Nanobody design against a DUF952 domain-containing protein

The target is a DUF952 domain-containing protein from the Terrabacteria group.

Target sequence: MKLTRTIFHITTRREWERALGQREYRAQSLEREGFIHCSTPSQILAVAEAFFSGHRGLVLLCIDPARLTSPLFYEGPEDYSYGYFPHVYGPVNLEAVSAVLPFDPGPDGRFHLPEGVPK

Starting nanobody, numbered sequentially along the chain: QVQLVETGGGLVQTGGSLRLSCKASGRTSIIAVMGWFRQAPGKERDFVAKINWPRGITTYADSVKGRFTISRDNASNMVYLLMNNLKPEDTAVYYCAAYISSPLAIDVGNDPDYWGQGTQVTVSS

Computed backbone of the complex, before any changes:
């Protein structure tokens, strides 16, 4: 039985390259909010359209939750109308990142799941 | 669209205790973190404590660890700062602050997004 599905985090190529040098990935939200924002497969395109429209140089981190060393909780805003989102309460260890894929909008100006997303 | 109102400041003797309260109102569903800062006369505004909304994870400035306790009540949108063993150097205007949730955490910095008007705490010798 499959235990977990891939979760996603949108960041910039620059931030990912910094993580390689530091041997872990840390988002600014970790300092501000105490966790790193992630999305499930059903949530990721809506998040991209809502918060990342107009941004370029983006990459999609594909994260295997079973390999995370930081705690993972599924949480939402008080109204819960969009379900619970995966929040990683600590840095993302690089071993948990199963793929890093380009994630800029396509020619149609919209986001699409890239080729190579782990199943 | 978020308003923060502090209460509970006042005059207290060295070694005493105070409890500050902050009520958030307006679009509170976007709040990810609430906290406290303070500004002493002639000094910059300094971080005191913060608490994240989903899990209650706390962070304290070194100068207040072990003496101050931050807590929250999600249902009432309240955050509290219990200040024990107060010292004259704790004298300041204390500001409630809020950080909104930001999945795009590029160039947002570490400054809070909303501030209260402040409440004076004076610790006499």
């Amino acid at each position: 039985m499959k235990l977990t599905r891939t979760i996603f985090h949108i960041t910039t190529r620059r931030e990912w390259e910094r993580a390689l040098g530091q041997r872990e990935y840390r988002a600014q939200s970790l300092e501000r909010e105490g966790f790193i924002h992630c999305s499930t497969p059903s949530q990721i395109l809506a998040v991209a359209e809502a918060f990342f429209s107009g941004h370029r140089g983006l990459v999609l981190l594909c994260i295997d939750p079973a390999r995370l060393t930081s705690p993972l909780f599924y949480e939402g805003p008080e109204d819960y109308s969009y379900g619970y989102f995966p929040h990683v309460y600590g840095p993302v260890n690089l071993e948990a990142v199963s793929a890093v894929l380009p994630f800029d909008p396509g020619p149609d100006g919209r986001f699409h799941l890239p080729e190579g997303v782990p199943k | 669209q978020v308003q923060l109102v502090e209460t509970g400041g006042g005059l207290v003797q060295t070694g005493g205790s105070l409890r500050l309260s902050c009520k958030a109102s307006g679009r509170t569903s976007i709040i990810a973190v609430m906290g406290w800062f303070r500004q002493a006369p002639g000094k910059e505004r300094d971080f005191v404590a913060k608490i994240n909304w989903p899990r209650g994870i706390t962070t304290y400035a070194d100068s207040v660890k072990g003496r101050f306790t931050i807590s929250r009540d999600n249902a009432s949108n309240m955050v509290y700062l219990l200040m024990n063993n107060l010292k004259p150097e704790d004298t300041a205007v204390y500001y409630c602050a809020a950080y909104i949730s930001s999945p795009l955490a590029i160039d947002v910095g570490n400054d809070p997004d909303y501030w209260g008007q402040g409440t004076q705490v004076t610790v006499s010798s």

All structures and binding effects described here, however reasonable they seem, are computed predictions rather than measurements.

1. With the starting nanobody as the reference, what does I57L + Y99D + I106F + G109D do across CDR2 and CDR3? Result: It is predicted to weaken binding greatly, and the reference stands. In the starting design, I57 rests on target Y89, I106 rests on target T12, Y99 grazes target R32, and the backbone of G109 hydrogen-bonds to that arginine. The variant cannot be placed reliably on the target. Extra bulk at 106 or lost glycine flexibility at 109 could be responsible, but no single replacement can be blamed.

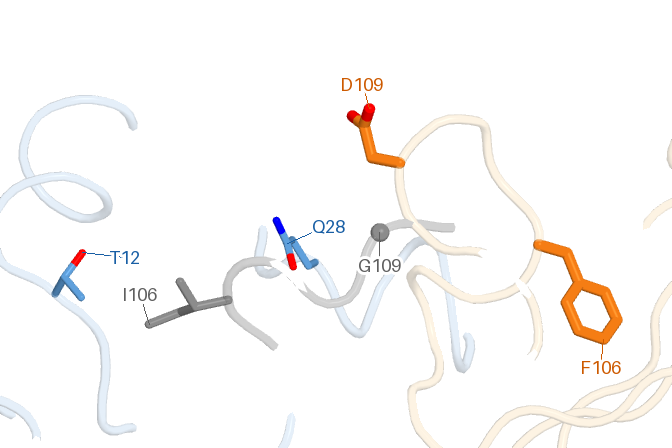
I106F and G109D, laid onto the earlier pose near target T12 and Q28, with old side chains gray, new ones orange and target residues blue. The close-ups each come from a single predicted structure, whose polar contacts are dashed; the text goes by what most predictions agree on, which may be fewer bonds.

2. How does S101L in CDR3 compare with the reference? Result: Predicted binding is essentially unchanged, and serine stays. S101 only brushes target E33 and H37, whereas the larger leucine lies against H37. There appears to be room here, but this added nonpolar contact brings no clear benefit.

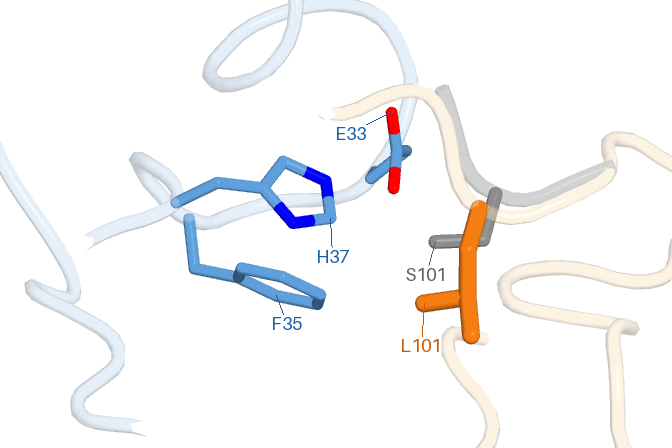
S101L with target E33, F35 and H37.

3. What follows from A32S in CDR1? Result: This replacement is predicted to strengthen binding, and the variant becomes the reference. Alanine simply sits against target E33. Serine keeps that contact and adds a hydrogen bond to it. A small hydroxyl donor suits a glutamate neighbor, which probably explains the gain.

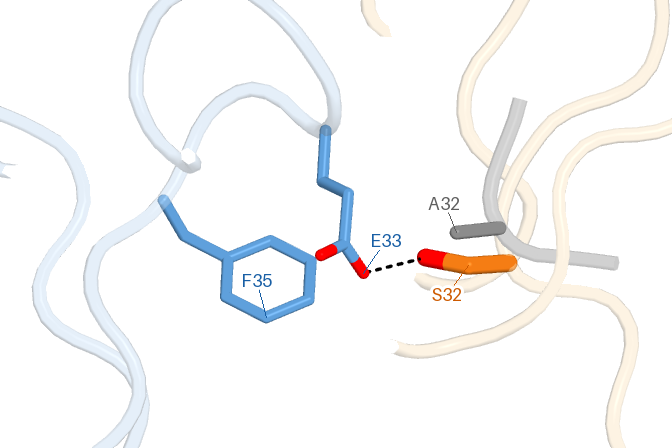
A32S with target E33 and F35.

4. What is the effect of V33N + D113E, in CDR1 and CDR3? Result: The pair is about level with the reference by the score and is not kept. N33 retains the valine's contact with target E33 and adds a hydrogen bond to its backbone, while E113 preserves the aspartate's salt bridge with target R32. The backbone of binder I100 also bonds to R32, but binder A105 leaves target Q28 and S29. These gains and losses may cancel.

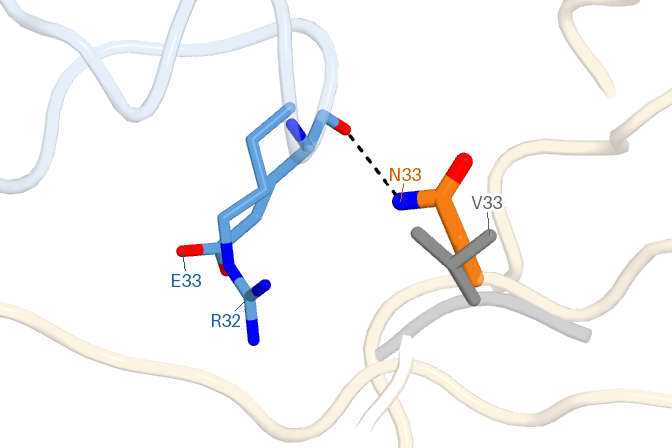
V33N with target R32 and E33.

5. How does the design respond to R55L in CDR2? Result: The replacement is predicted to impair binding severely, so arginine stays. R55 lies against target F73, E75 and Y89 and forms a salt bridge with E75. Leucine touches the same residues but cannot pair with the carboxylate. Since the salt bridge is what disappears, the positive charge is probably a major part of this position's value.

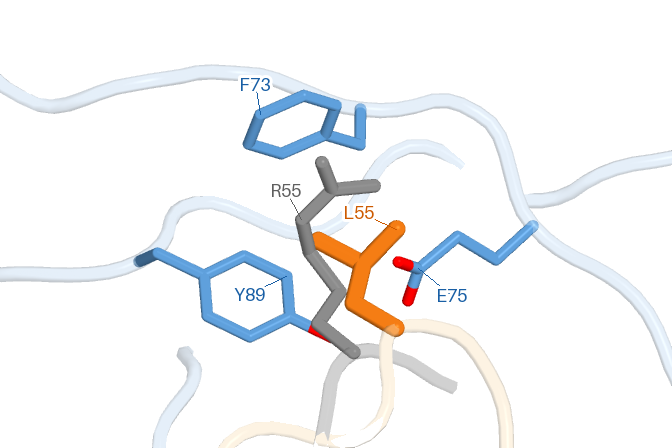
R55L with target F73, E75 and Y89.

6. What happens with S29D + N52G, in CDR1 and CDR2? Result: The variant is inferior by the score and is set aside. Binder S29 has only a glancing contact with target P77 and D79, and binder N52 hydrogen-bonds to the backbone of target E33. Neither new residue holds a steady contact, and binder A105 slips off target S29. Losing the asparagine's bond is a likely cost, though an aspartate near target D79 could also be unfavorable.

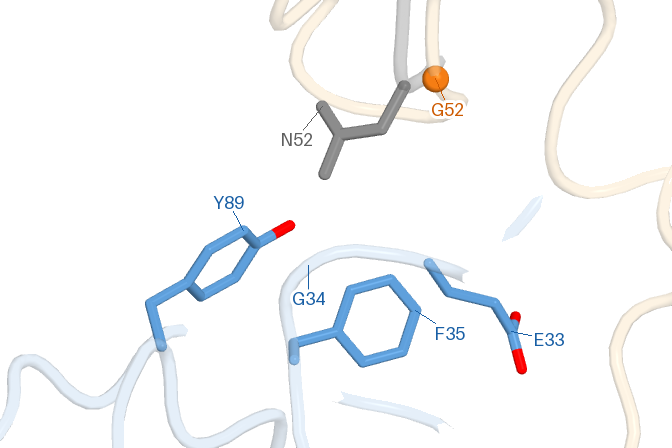
N52G with target E33, G34, F35 and Y89.

7. Where does R55N + V108Q, in CDR2 and CDR3, leave the design? Result: Far behind the reference by the score, and neither replacement is kept. In the reference, R55 pairs with target E75, while V108 leans on target R32 and bonds to target Q28 through its backbone. No dependable binding arrangement emerges for the variant. Asparagine is short and neutral, so its failure to supply the salt bridge fits step 5, although V108Q may contribute.

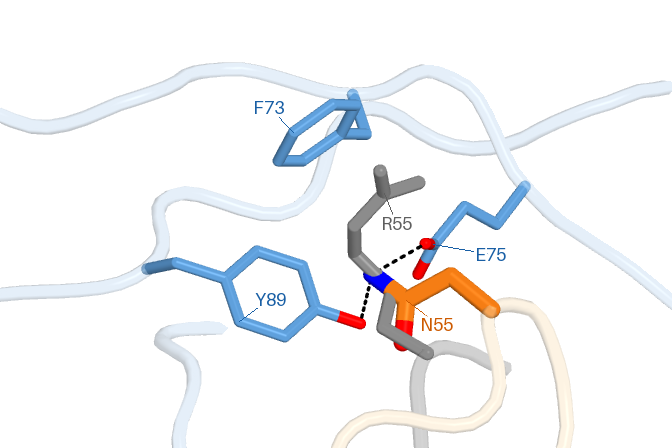
R55N with target F73, E75 and Y89.

8. What does S102R in CDR3 do? Result: It is predicted to improve binding and joins A32S in the reference. The backbone hydrogen bond from position 102 to target E33 survives. However, the new arginine sits close to the like charge of target R32, and binder A105 loses contact with target S29. These contacts do not account for the gain.

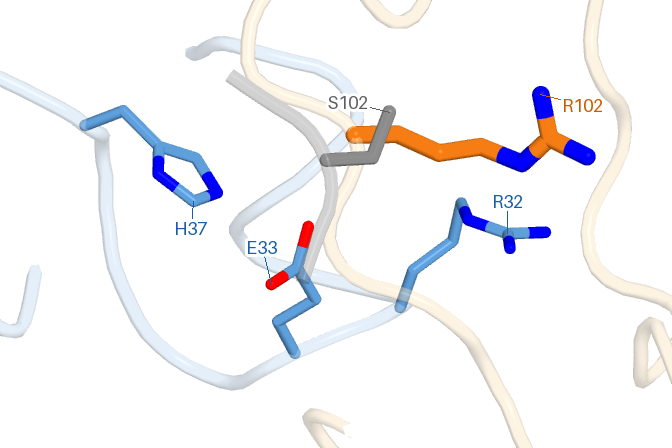
S102R with target R32, E33 and H37.

9. How does R55L + D113Y, in CDR2 and CDR3, fare? Result: Binding is predicted to weaken sharply, and the reference is retained. The replacements remove the charges behind the salt bridges from R55 to target E75 and from D113 to target R32, and the variant's placement becomes uncertain. R55L is already very costly alone in step 5, so this step says little about tyrosine at 113.

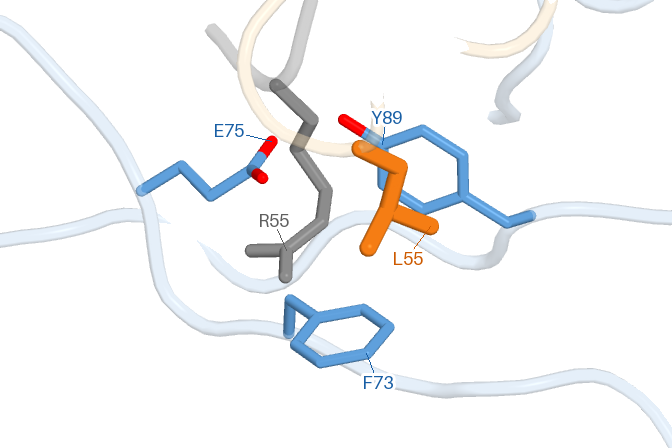
R55L with target F73, E75 and Y89.

10. What comes of S32M in CDR1 together with R102K + P103F + D113W in CDR3? Result: The combination is predicted to impair binding greatly and is dropped. The nanobody shifts on the target. M32 meets target F35 in place of the serine's hydrogen bond to target E33, K102 loses the backbone bond to E33 and just grazes target F51, and W113 offers no lasting contact in place of the salt bridge to target R32. F103 trades the proline's contacts with target H37 and F52 for V47 and F85, keeping F51. Binder Y99 reaches target E33, but binder P54 and L104 lose contacts with target F35 and with F52 and H55, respectively. The new nonpolar contacts apparently cannot repay so much disruption.

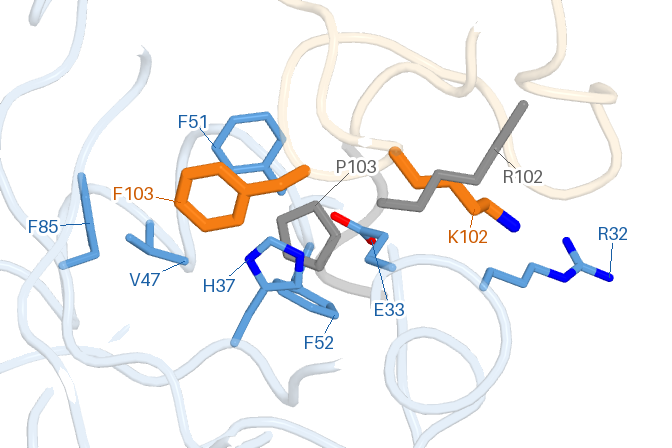
P103F and R102K with target R32, E33, H37, V47, F51, F52 and F85.

11. What about P54L in CDR2 with P103R + D107G + V108L in CDR3? Result: The variant is superior by the score, and all four replacements enter the reference. R103 keeps the proline's contacts with target H37, F51 and F52 and extends to V47 and F85. L54 stays on target E75 and exchanges F35 for G76. G107, like the aspartate, only skims target Q28, and L108 touches target R32 more lightly than valine. Binder Y99 settles against R32, while binder A105 and G109 lose their contacts with Q28. Arginine's long chain and flat guanidinium can lie well against aromatic rings, making it a plausible source of the gain, but its share is not isolated.

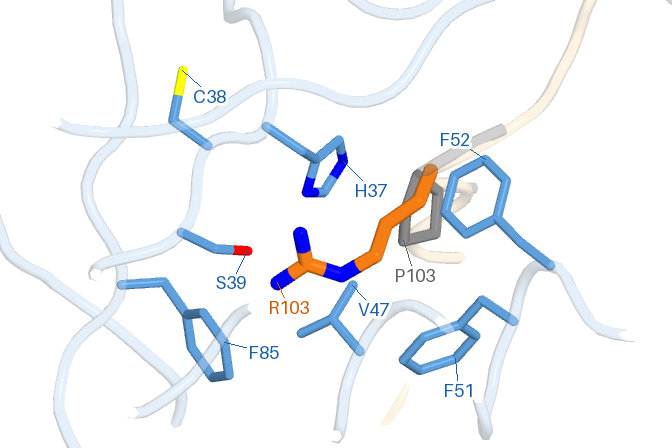
P103R with target H37, C38, S39, V47, F51, F52 and F85.

12. How does Y99D + L104F in CDR3 affect the design? Result: It is predicted to weaken binding drastically and is not adopted. In the reference, Y99 rests on target R32, and L104 fits against target F52 and H55. The variant has no trustworthy modelled position. Y99D also appears in the large loss of step 1, which casts suspicion on it despite the attraction aspartate might have for arginine. It is never tested alone, however, and phenylalanine may be too bulky at 104.

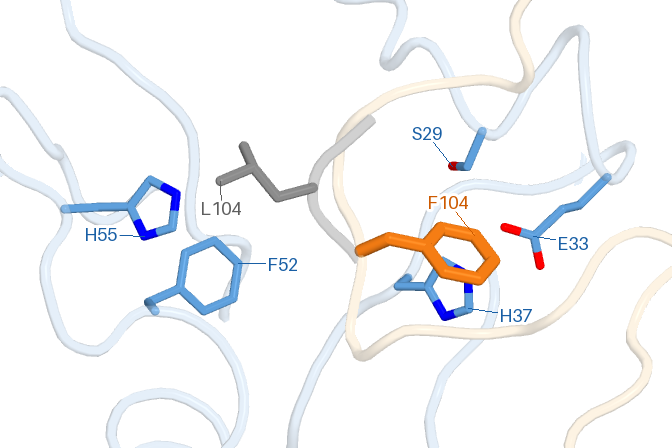
L104F, laid onto the earlier pose, with target S29, E33, H37, F52 and H55.

13. What is the consequence of K50Y at the edge of CDR2? Result: By the score it is far inferior, so lysine remains. K50 hydrogen-bonds to the backbone of target E31, and with tyrosine there the complex can no longer be modelled convincingly. This replacement acts alone, so the position is clearly sensitive. A rigid ring probably cannot reproduce the reach and charge of lysine's flexible, amine-tipped chain.

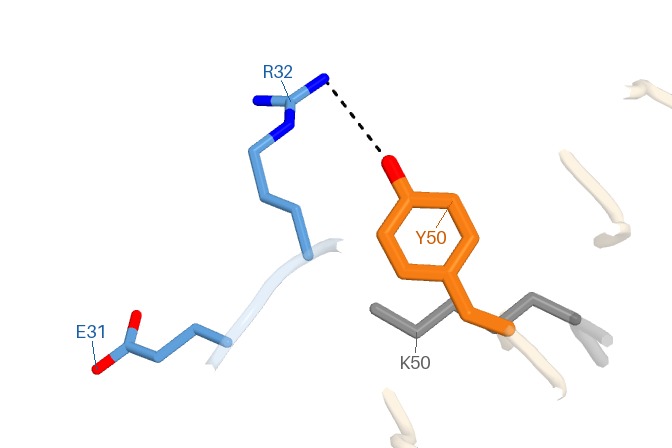
K50Y with target E31 and R32.

14. What happens when L54V + R55K + I57N in CDR2 is combined with D113W in CDR3? Result: The set is predicted to impair binding heavily, and the reference is unchanged. It alters the residues that cover target F73, E75, G76 and Y89 and removes the acid that pairs with target R32. No reliable complex is found. Lysine keeps the positive charge at 55, but with so much else changed, whether it could stand in for arginine remains open.

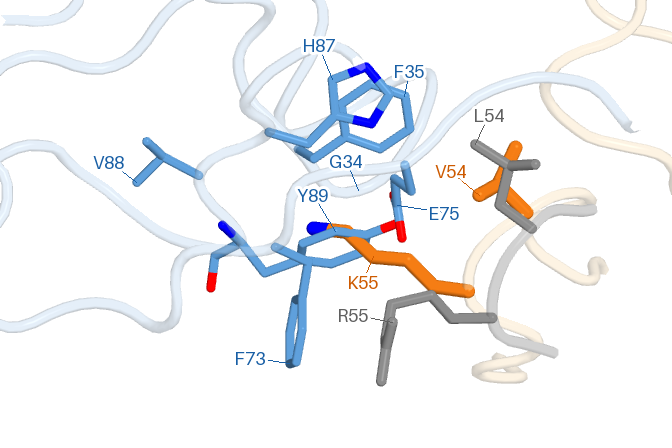
R55K and L54V, laid onto the earlier pose, with target G34, F35, F73, E75, H87, V88 and Y89.

15. How does L104M in CDR3 compare? Result: It makes no appreciable difference to predicted binding, and leucine is kept. Methionine rests on target F52 and H55 just as leucine does, and binder A105 and G109 regain their contacts with target Q28. The site seems to accept either of these medium-sized nonpolar side chains.

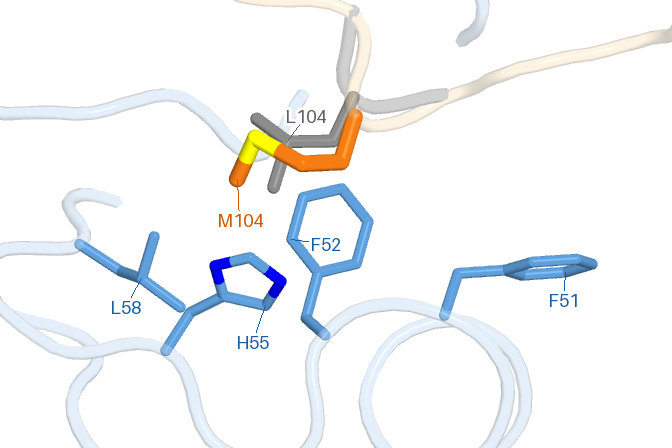
L104M with target F51, F52, H55 and L58.

16. What does R103W + L104Y + A105R + L108Y do in CDR3? Result: It is predicted to weaken binding and is not carried forward. W103 covers much the same target surface as arginine, adding C38 but losing F52. Y104 gives up the leucine's firm contact with target F52 and H55 and merely brushes F51 and F52. R105, like alanine, hardly reaches target Q28, although the backbone of Y108 bonds to it. Binder I100 and R102 gain contacts with target R32. The poorer fit around target F52 and H55 may outweigh these additions, but the replacements cannot be judged separately.

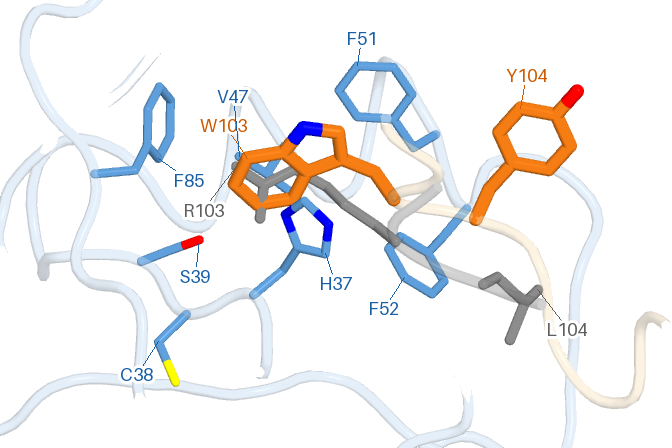
R103W and L104Y with target H37, C38, S39, V47, F51, F52 and F85.

17. What is the effect of D113E in CDR3 on its own? Result: The variant and the reference are roughly equal by the score, so aspartate stays. The longer acid keeps the salt bridge with target R32. Binder I100 and R102 gain contacts with that arginine and binder A105 meets target Q28, while the backbone bond from binder G109 to R32 is lost. In agreement with step 4, either acid seems to serve.

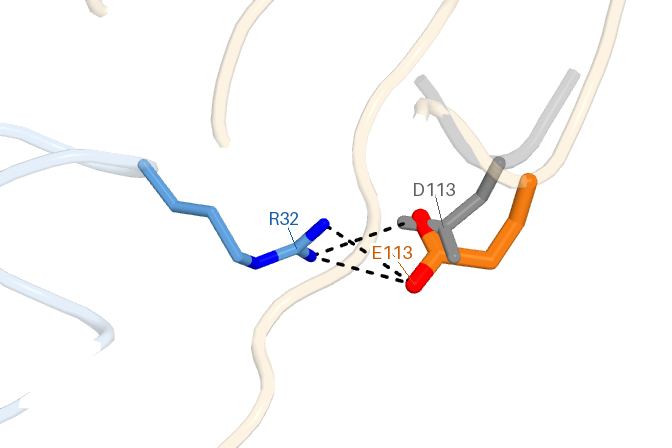
D113E with target R32.

18. How does the design fare with S101H + A105Q in CDR3? Result: The pair is predicted to strengthen binding and gives a new reference. H101 lies against target H37, which serine only brushes. Where alanine makes slight contact with target Q28 and R32, Q105 nestles against target Q28 and S29 and hydrogen-bonds to their backbone. Binder I106 also reaches target H55, and binder N110 bonds to Q28. Because contact with H37 brings no clear gain in step 2, the glutamine is the likelier contributor, though neither replacement is tested alone.

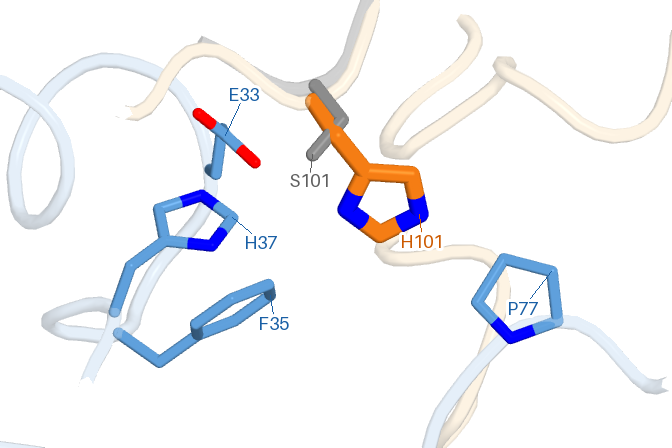
S101H with target E33, F35, H37 and P77.

The best design overall is the reference from step 18, carrying A32S + P54L + S101H + S102R + P103R + A105Q + D107G + V108L. It is far superior to the starting nanobody by the score, and its interface is predicted with confidence.

Final sequence: QVQLVETGGGLVQTGGSLRLSCKASGRTSIISVMGWFRQAPGKERDFVAKINWLRGITTYADSVKGRFTISRDNASNMVYLLMNNLKPEDTAVYYCAAYIHRRLQIGLGNDPDYWGQGTQVTVSS

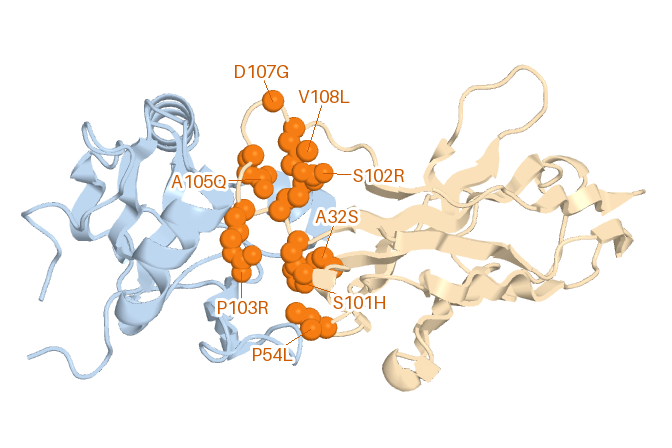
The whole final complex, with the target pale blue, the binder pale orange and side chains that differ from the start shown as orange spheres.

The predictions favor a binder that meets the target's helical residues Q28, S29 and E31 to E33 with well-placed polar groups. These include a small hydroxyl at binder position 32 for target E33, lysine at 50 and asparagine at 52 for the target backbone, and probably glutamine at 105 for target Q28 and S29. Target R32 is met by an acid at 113, either aspartate or glutamate, along with binder Y99 and CDR3 backbone bonds. Arginine at 102 is also favored, for reasons the contacts leave unclear.

On the target's strands, the predictions favor arginine at binder position 55, pairing with target E75 while lying against F73 and Y89, with binder L54 and I57 alongside. The aromatic patch of target H37, F51, F52 and H55 accommodates histidine at 101, arginine at 103 and leucine or methionine at 104.

The clearest things to avoid are a neutral residue such as leucine at 55 and tyrosine at 50. Glycine at 52, aspartate at 99, and aromatic rings at 104 or 113 also appear only in designs with weaker predicted binding, but always alongside other replacements, so those warnings are less certain.